The chemical problem at this site was to cover a mixed surface, in which aromatic side chains on β-strands lay beside loops carrying proline, glycine and acidic residues. A binder had to bury the nonpolar parts while accommodating the charges and exposed backbone around them. The target was a VOC domain-containing protein from Actinomycetes, possibly represented here by a single domain, and the binder was a nanobody of 118 residues. All structures and binding effects described here were predicted by computation, and none was measured at the bench.

Target sequence: MGSPFAWYDLTTTTDDADNVRTFYSDLLGWTIAPADGSGPYLGWIMDGEQPWAAIVEADTAATGRWVPYVQVEDLDKAVEQATALGATVVAGKTDGPAGTAVTISDPGGAVLALWTPYPGKP

Starting nanobody: QVQLQESGGGLVQAGGSLRLSCAGSGRTSSIKYMAWFRQAPGKEREFVSSIDLSGGSPVYRDSVKGRFTIARDNAANAVYLQMNSLKPEDTAVYYCAASRGKYAPDYWGQGTQVTVSS

Predicted complex (target, then binder):
């Protein structure tokens, strides 16, 4: 039985990034690759040559979180349904290499990203 | 580490065409997606097009469909963006991005300027 979460953002500040990287590498033995300095990425958490999470700069009250990604079939409908169920949108649509995400906070305050692939991809 | 190099930007009149190129070098064997993003002054970086290097269909933002074509050369981990019927609204710095997975671009090029004059 696999997890419905296939990706994670670990949000931190630039000031905390070295300590966060060291914390997980020392505690859990994770291999953390440096980012190239483009955009908000501060590092990549690796399983061999494949990343499974990004360490992402957050410049708001959203820092210090693990943000899992879950795939949905229709992003606009999922966000509408989530809002009707008591979620709030904490970050609007953000395009990645293969799809779009919206980050929400559930009614209990937990944060997750709803993600859908671009149309026409299997 | 992967390095991406864009080329082909420049100044062009509205209605004209440009072809952008992006070549990847370094440890490219794990790259699964290559994409183009663009950023106009004072605006956020936005998605333009992407291609799945395993042979998937290309994807385009709605505003460029029918005008732009992305194509790949897997042997060189290179992608091209053919931009036709250019409009002043297409003026931006265009960035090549490469990704080991679906969710985040791992690597970015330095960008190439495209300016479309009326």
């Amino acid at each position: 039985m696999g997890s419905p979460f296939a990706w994670y953002d670990l949000t931190t500040t630039t000031d905390d990034a070295d300590n966060v990287r060291t914390f997980y590498s020392d505690l859990l033995g994770w291999t953390i690759a440096p980012a190239d300095g483009s955009g908000p990425y501060l590092g990549w958490i690796m399983d061999g040559e494949q990343p499974w999470a990004a360490i992402v700069e957050a410049d708001t009250a959203a820092t210090g979180r693990w943000v899992p990604y879950v795939q949905v079939e229709d992003l606009d409908k999922a966000v509408e349904q989530a809002t009707a169920l008591g979620a709030t949108v904490v970050a609007g649509k953000t395009d990645g290499p293969a799809g779009t995400a919206v980050t929400i906070s559930d009614p209990g305050g937990a944060v997750l990203a709803l993600w859908t692939p671009y149309p026409g991809k299997p | 580490q992967v390095q991406l190099q864009e080329s082909g930007g420049g100044l062009v009149q509205a209605g004209g065409s440009l072809r952008l190129s992006c070549a990847g070098s370094g440890r490219t064997s794990s790259i699964k997606y290559m994409a183009w993003f663009r950023q106009a002054p004072g605006k956020e970086r936005e998605f333009v097009s992407s291609i799945d290097l395993s042979g998937g269909s290309p994807v385009y933002r709605d505003s460029v469909k029918g005008r732009f074509t992305i194509a790949r050369d897997n042997a060189a981990n290179a992608v091209y963006l053919q931009m036709n019927s250019l409009k002043p609204e297409d003026t931006a710095v265009y960035y090549c991005a490469a990704s080991r997975g679906k969710y985040a671009p791992d690597y970015w090029g330095q960008g190439t300027q495209v300016t479309v004059s009326s």

Residues are numbered sequentially along each chain, without an antibody numbering scheme. Every substitution was made in the binder, and each mutant was built from and compared with the reference, meaning the best design up to that point.

## Tryptophan at position 104

Binding was assessed for the A104W mutant, which was predicted to bind less strongly than the reference, here the starting design. Ala104, in CDR3, had rested against the target's Tyr41 and Trp44, whereas the mutant could not be placed reliably. A space that suited a methyl group was probably too small for an indole.

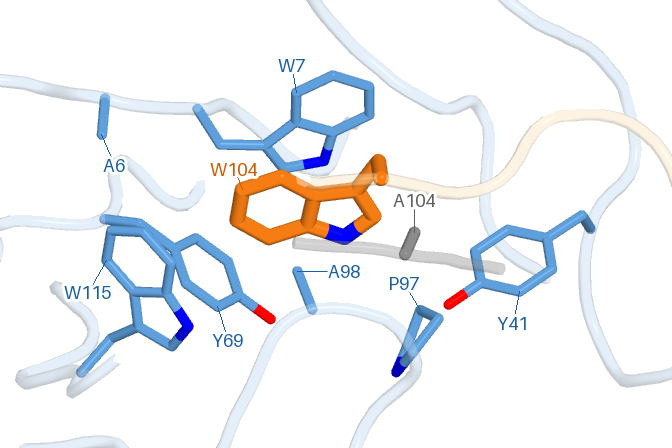
A104W near target Trp7, Tyr41 and Pro97, with the old side chain in gray, the new one in orange and the target's residues in blue. The close-ups each come from a single predicted structure, whose polar contacts are dashed; the text goes by what most predictions agree on, which may be fewer bonds.

## Combined substitutions in CDR1 and CDR3

The mutant combining S29T, Y33F, A104L and D106H was computed to be worse than the reference. In CDR1, Ser29 had made no lasting contact and Tyr33 had lain against the target's Ala98. In CDR3, Ala104 had met target Tyr41 and Trp44, while Asp106 had grazed Asp36, Trp44 and Pro51. No dependable complex emerged. Crowding by leucine was plausible, but no substitution could be singled out.

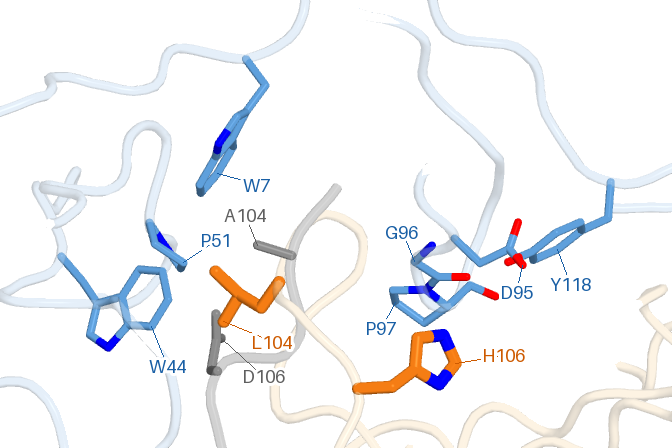
A104L and D106H with target Trp7, Trp44, Pro51 and Pro97.

## Proline at position 106

With D106P, the binder was predicted to hold the target less firmly, and its placement became uncertain. The marginal contacts of Asp106 hardly explained this. Proline removes a backbone NH and restricts rotation, so it may have disturbed the shape of CDR3.

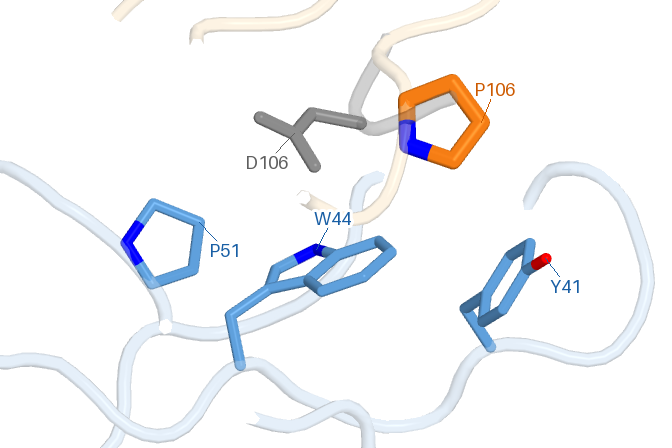
D106P, laid onto the earlier design's pose, beside target Tyr41, Trp44 and Pro51.

## Isoleucine at position 104

The A104I mutant was expected to bind less strongly than the reference. Alanine's fit against target Tyr41 and Trp44 gave way to an unresolved binding mode. Isoleucine is nonpolar and smaller than tryptophan, so the result suggested that even moderate bulk was unwelcome here.

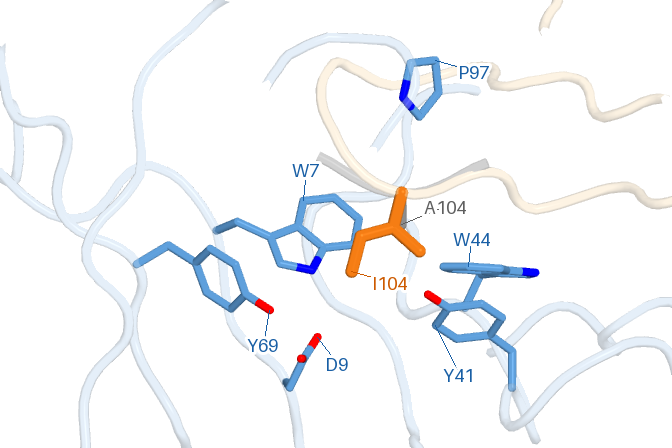
A104I among target Trp7, Tyr41, Trp44 and Pro97.

## Methionine at position 50

Set against the reference, S50M was a worse binder in the prediction. Ser50, in CDR2, had formed a hydrogen bond to the backbone of the target's Pro97, and the mutant yielded no trustworthy arrangement. Methionine lacks the hydroxyl and needs more room, either of which could have mattered.

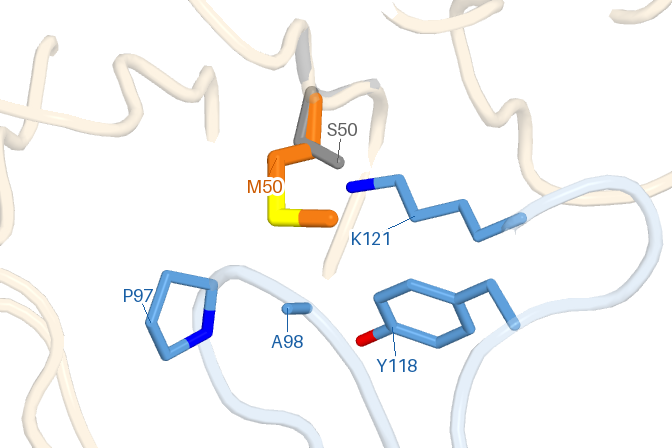
S50M, laid onto the earlier design's pose, near target Pro97, Ala98 and Tyr118.

## Threonine at position 101

With G101T, the modelled binder held the target more firmly. Gly101, in CDR3, had only brushed the target's Pro97, whereas threonine settled against its Trp7 and Pro51. The short, branched side chain probably filled vacant space and may also have steadied the loop. This mutant became the reference.

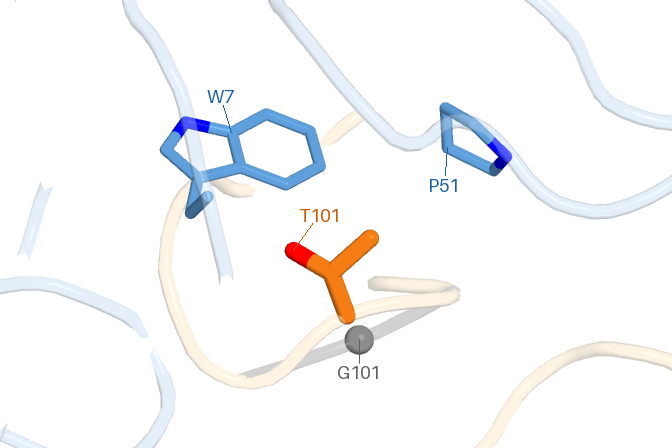
G101T beside target Trp7 and Pro51.

## Isoleucine at position 103

The Y103I mutant was predicted to bind less strongly than the new reference. Tyr103, in CDR3, had occupied a pocket formed by the target's Ala6, Trp7, Tyr69 and Trp115, and isoleucine reached the same residues. The difference presumably lay in the quality of packing, since a broad, flat ring can cover aromatic walls more fully than a branched aliphatic chain.

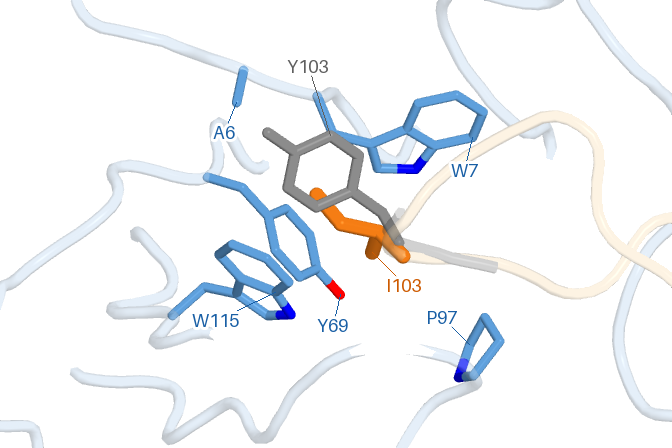
Y103I among target Ala6, Trp7, Tyr69 and Trp115.

## Methionine at position 33

Compared with the reference, Y33M gave worse computed binding. Methionine lay against the target's Ala98 just as tyrosine had, so the contacts offered no explanation. Its flexible chain may have been more costly to hold in place.

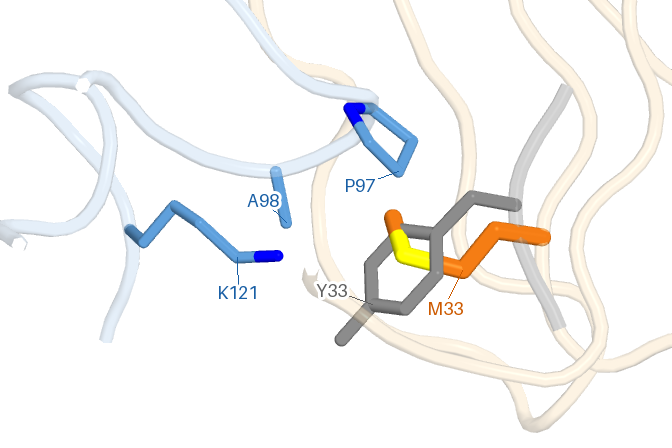
Y33M near target Pro97, Ala98 and Lys121.

## Methionine at position 101

With T101M, the binder was expected to hold the target far less firmly. Threonine had fitted against target Trp7 and Pro51, but with methionine no credible complex was found. The space that had accepted a compact side chain apparently could not take a long one.

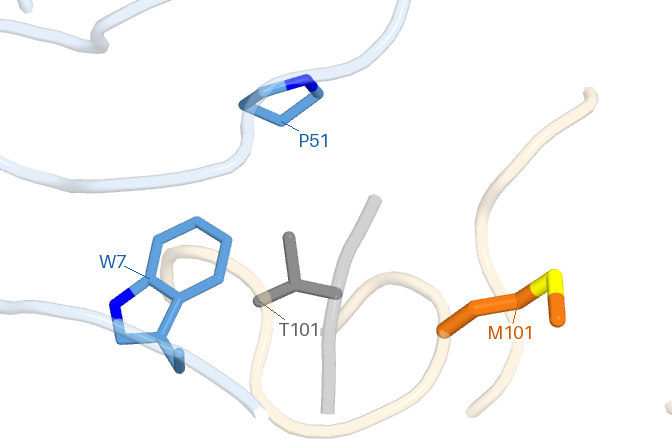
T101M with target Trp7 and Pro51.

## Combined substitutions across the CDRs

The mutant carrying S30F, S50H, S99F and Y103H was predicted to bind far less strongly than the reference, and its position on the target was uncertain. Ser30 had been hydrogen-bonded through its backbone to target Gln50, Ser50 had bonded to the backbone of target Pro97, and Ser99 had leaned on that proline. Rings in place of these serines could have caused crowding, while His103 offered the aromatic pocket a smaller, more polar ring. These effects could not be separated.

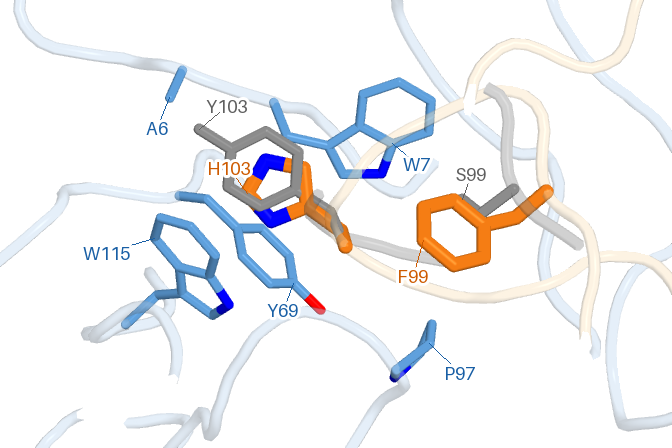
Y103H and S99F with target Trp7, Tyr69, Pro97 and Trp115.

## Valine at position 101

Relative to the reference, T101V was computed to be worse. Valine kept threonine's contacts with target Trp7 and Pro51 and has nearly the same shape, with a methyl in place of the hydroxyl. That hydroxyl therefore seemed to contribute, perhaps through solvation or loop conformation, although no hydrogen bond to the target was identified.

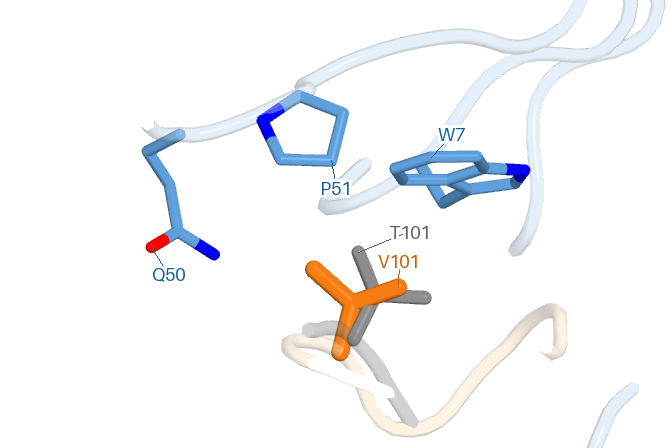
T101V beside target Trp7, Gln50 and Pro51.

## Aspartate at position 57

With S57D, the binder was predicted to hold the target about as firmly as before. Ser57, in CDR2, had skimmed the target's Gly120 and Lys121, and aspartate remained only in glancing contact with the lysine. No salt bridge appeared, and opposite charges at an exposed edge often gain little. The substitution was not kept.

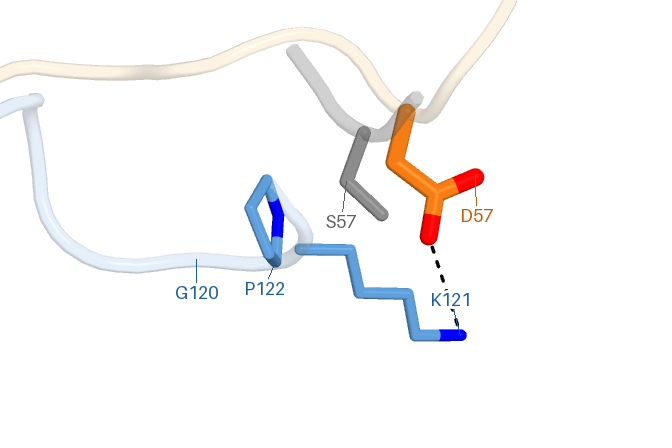
S57D near target Gly120, Lys121 and Pro122.

## Proline at position 102

The K102P mutant was predicted to bind more strongly than the reference. Lys102, in CDR3, had packed against the target's Ala98 and Trp115 and shared a main-chain hydrogen bond with Ala98. Proline gave up the packing on Ala98 but preserved the bond, which its carbonyl could still accept, and the contact with Trp115. Its ring may have fixed the loop in a suitable shape while presenting an uncharged face to the indole. The substitution joined G101T in the reference.

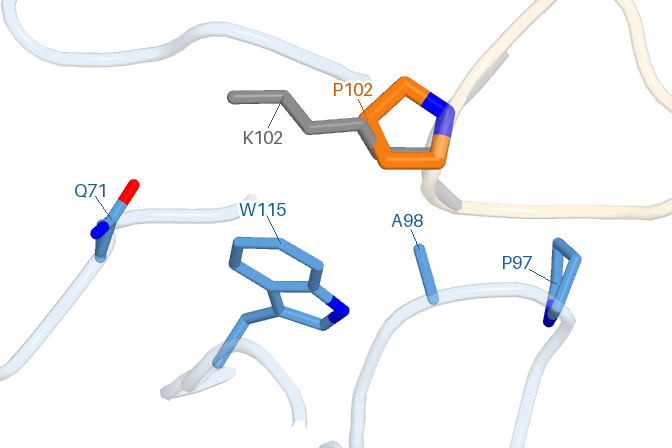
K102P with target Pro97, Ala98 and Trp115.

## Leucine at position 100

Against this reference, R100L was far worse in computed binding. Arg100, in CDR3, had lain on the target's Pro51 and donated a hydrogen bond to the backbone of its Glu49. Leucine kept only the Pro51 contact, and the binder's Tyr103 also lost its packing on target Tyr69. Arginine's reach and positive charge probably suited this acidic edge, and its removal may have unsettled the rest of the loop.

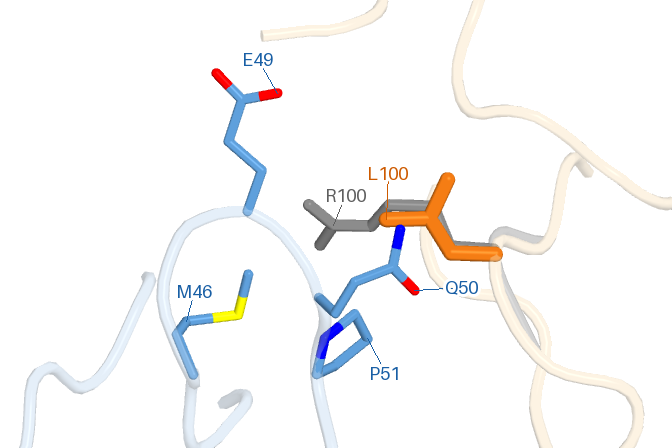
R100L near target Met46, Glu49 and Pro51.

## Glutamine at position 33

With Y33Q, the modelled binder held the target far less firmly. Tyrosine had rested on target Ala98, whereas glutamine made only faint contact with Pro97 and Ala98. The binder's Arg100 gained packing on target Met46, but Thr101 lost its contact with target Pro51. A flexible, polar amide was probably a poor cover for this nonpolar loop.

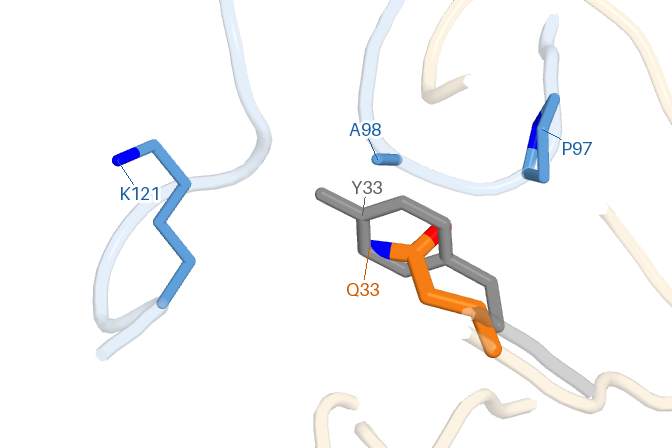
Y33Q beside target Pro97, Ala98 and Lys121.

## Glycine at position 50

The S50G mutant was expected to bind less strongly than the reference. The hydrogen bond to the backbone of target Pro97 disappeared, and glycine made no persistent contact. Since both a larger and a smaller replacement had fared worse, the serine hydroxyl itself appeared to matter.

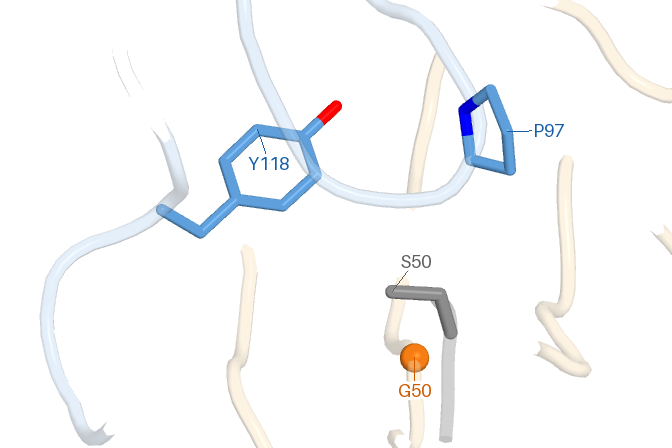
S50G near target Pro97 and Tyr118.

## Combined substitutions at positions 33, 55, 103 and 105

Together, Y33I, G55S, Y103F and P105V gave better predicted binding than the reference. Ile33 packed against target Pro97, whereas tyrosine had met Ala98, and position 55 in CDR2 stayed clear of the target. Phe103 retained tyrosine's partners in the aromatic pocket, and Val105 lay on Pro97 as the binder's proline had.

Elsewhere, the binder's Lys32 gained a hydrogen bond to target Gln50, and its framework Phe37 gained packing on target Asp95. Arg100 lost its bond to the Glu49 backbone, which was thus apparently dispensable. Better nonpolar packing around Pro97 and in the pocket was a plausible cause, but no substitution could be credited alone. All were carried into the reference.

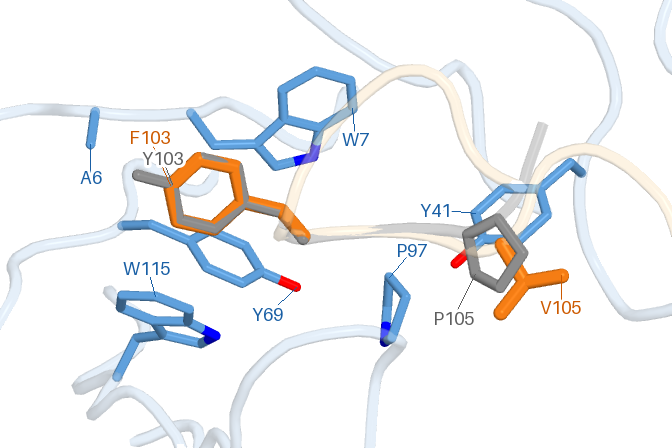
Y103F and P105V with target Trp7, Tyr41, Tyr69, Pro97 and Trp115.

## Threonine at position 30

With S30T, the binder was computed to hold the target about as firmly as the reference did. Ser30, in CDR1, had lightly touched target Glu49 and Gln50, and threonine packed against Glu49. An extra methyl beside a charged residue presumably buried little useful surface, and the substitution was not retained.

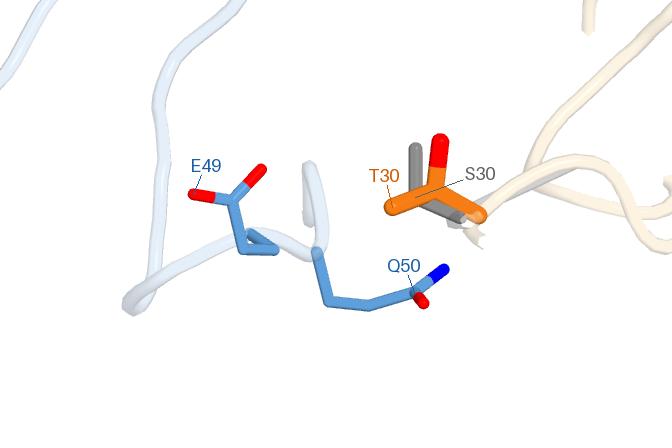
S30T beside target Glu49 and Gln50.

## Valine at position 103

The F103V mutant was predicted to bind far less strongly than the reference. Valine still met target Trp7, Tyr69 and Trp115 but no longer reached Ala6, and new packing between the binder's Phe37 and target Pro97 did not compensate. As with isoleucine, a smaller aliphatic side chain probably left the pocket underfilled.

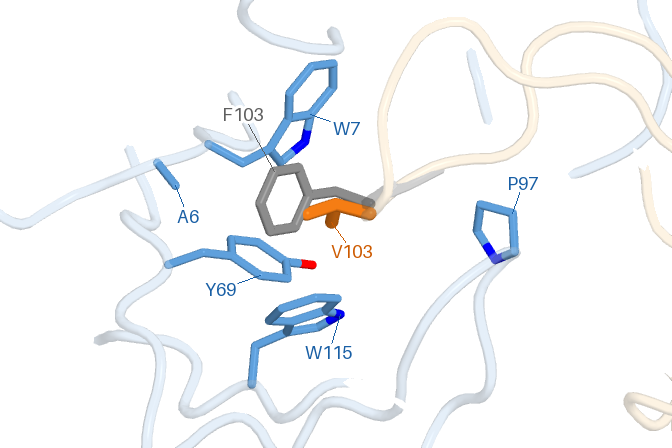
F103V among target Ala6, Trp7, Tyr69 and Trp115.

## What the target favored

The best design carried Y33I, G55S, G101T, K102P, Y103F and P105V. It was predicted to bind far better than the starting nanobody, with a confidently modelled interface.

Final nanobody: QVQLQESGGGLVQAGGSLRLSCAGSGRTSSIKIMAWFRQAPGKEREFVSSIDLSSGSPVYRDSVKGRFTIARDNAANAVYLQMNSLKPEDTAVYYCAASRTPFAVDYWGQGTQVTVSS

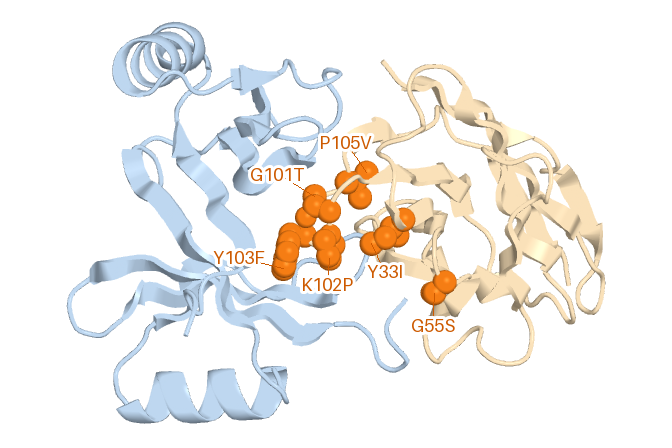
The whole final complex, with the target in pale blue, the binder in pale orange and the side chains that differ from the start as orange spheres.

The predictions favored an interface carried mainly by CDR3. Position 103 called for phenylalanine or tyrosine in the pocket of target Ala6, Trp7, Tyr69 and Trp115. Around it, the preferred residues were arginine at 100 beside target Met46 and Pro51, threonine at 101 against Trp7 and Pro51, proline at 102 against Trp115, and alanine at 104 against Tyr41 and Trp44.

The target's loop around Pro97 formed a second anchor. It favored a serine hydroxyl at binder position 50 and accepted nonpolar cover from Ile33 and Val105, although these were tested only in combination. Framework Phe37 and Phe47 packed nearby, and Arg27 formed a salt bridge with target Glu49, but none of these was varied. The substitutions tried singly at the peripheral positions 30 and 57 made little difference.

The predictions argued against added bulk at 104, a long side chain or loss of the hydroxyl at 50 or 101, and small aliphatic residues at 103. They also disfavored leucine at 100, methionine or glutamine at 33, and proline at 106. Overall, they favored a ring in the aromatic pocket, closely fitting side chains around it, and preserved hydrogen bonds to the backbone of target Pro97 and Ala98.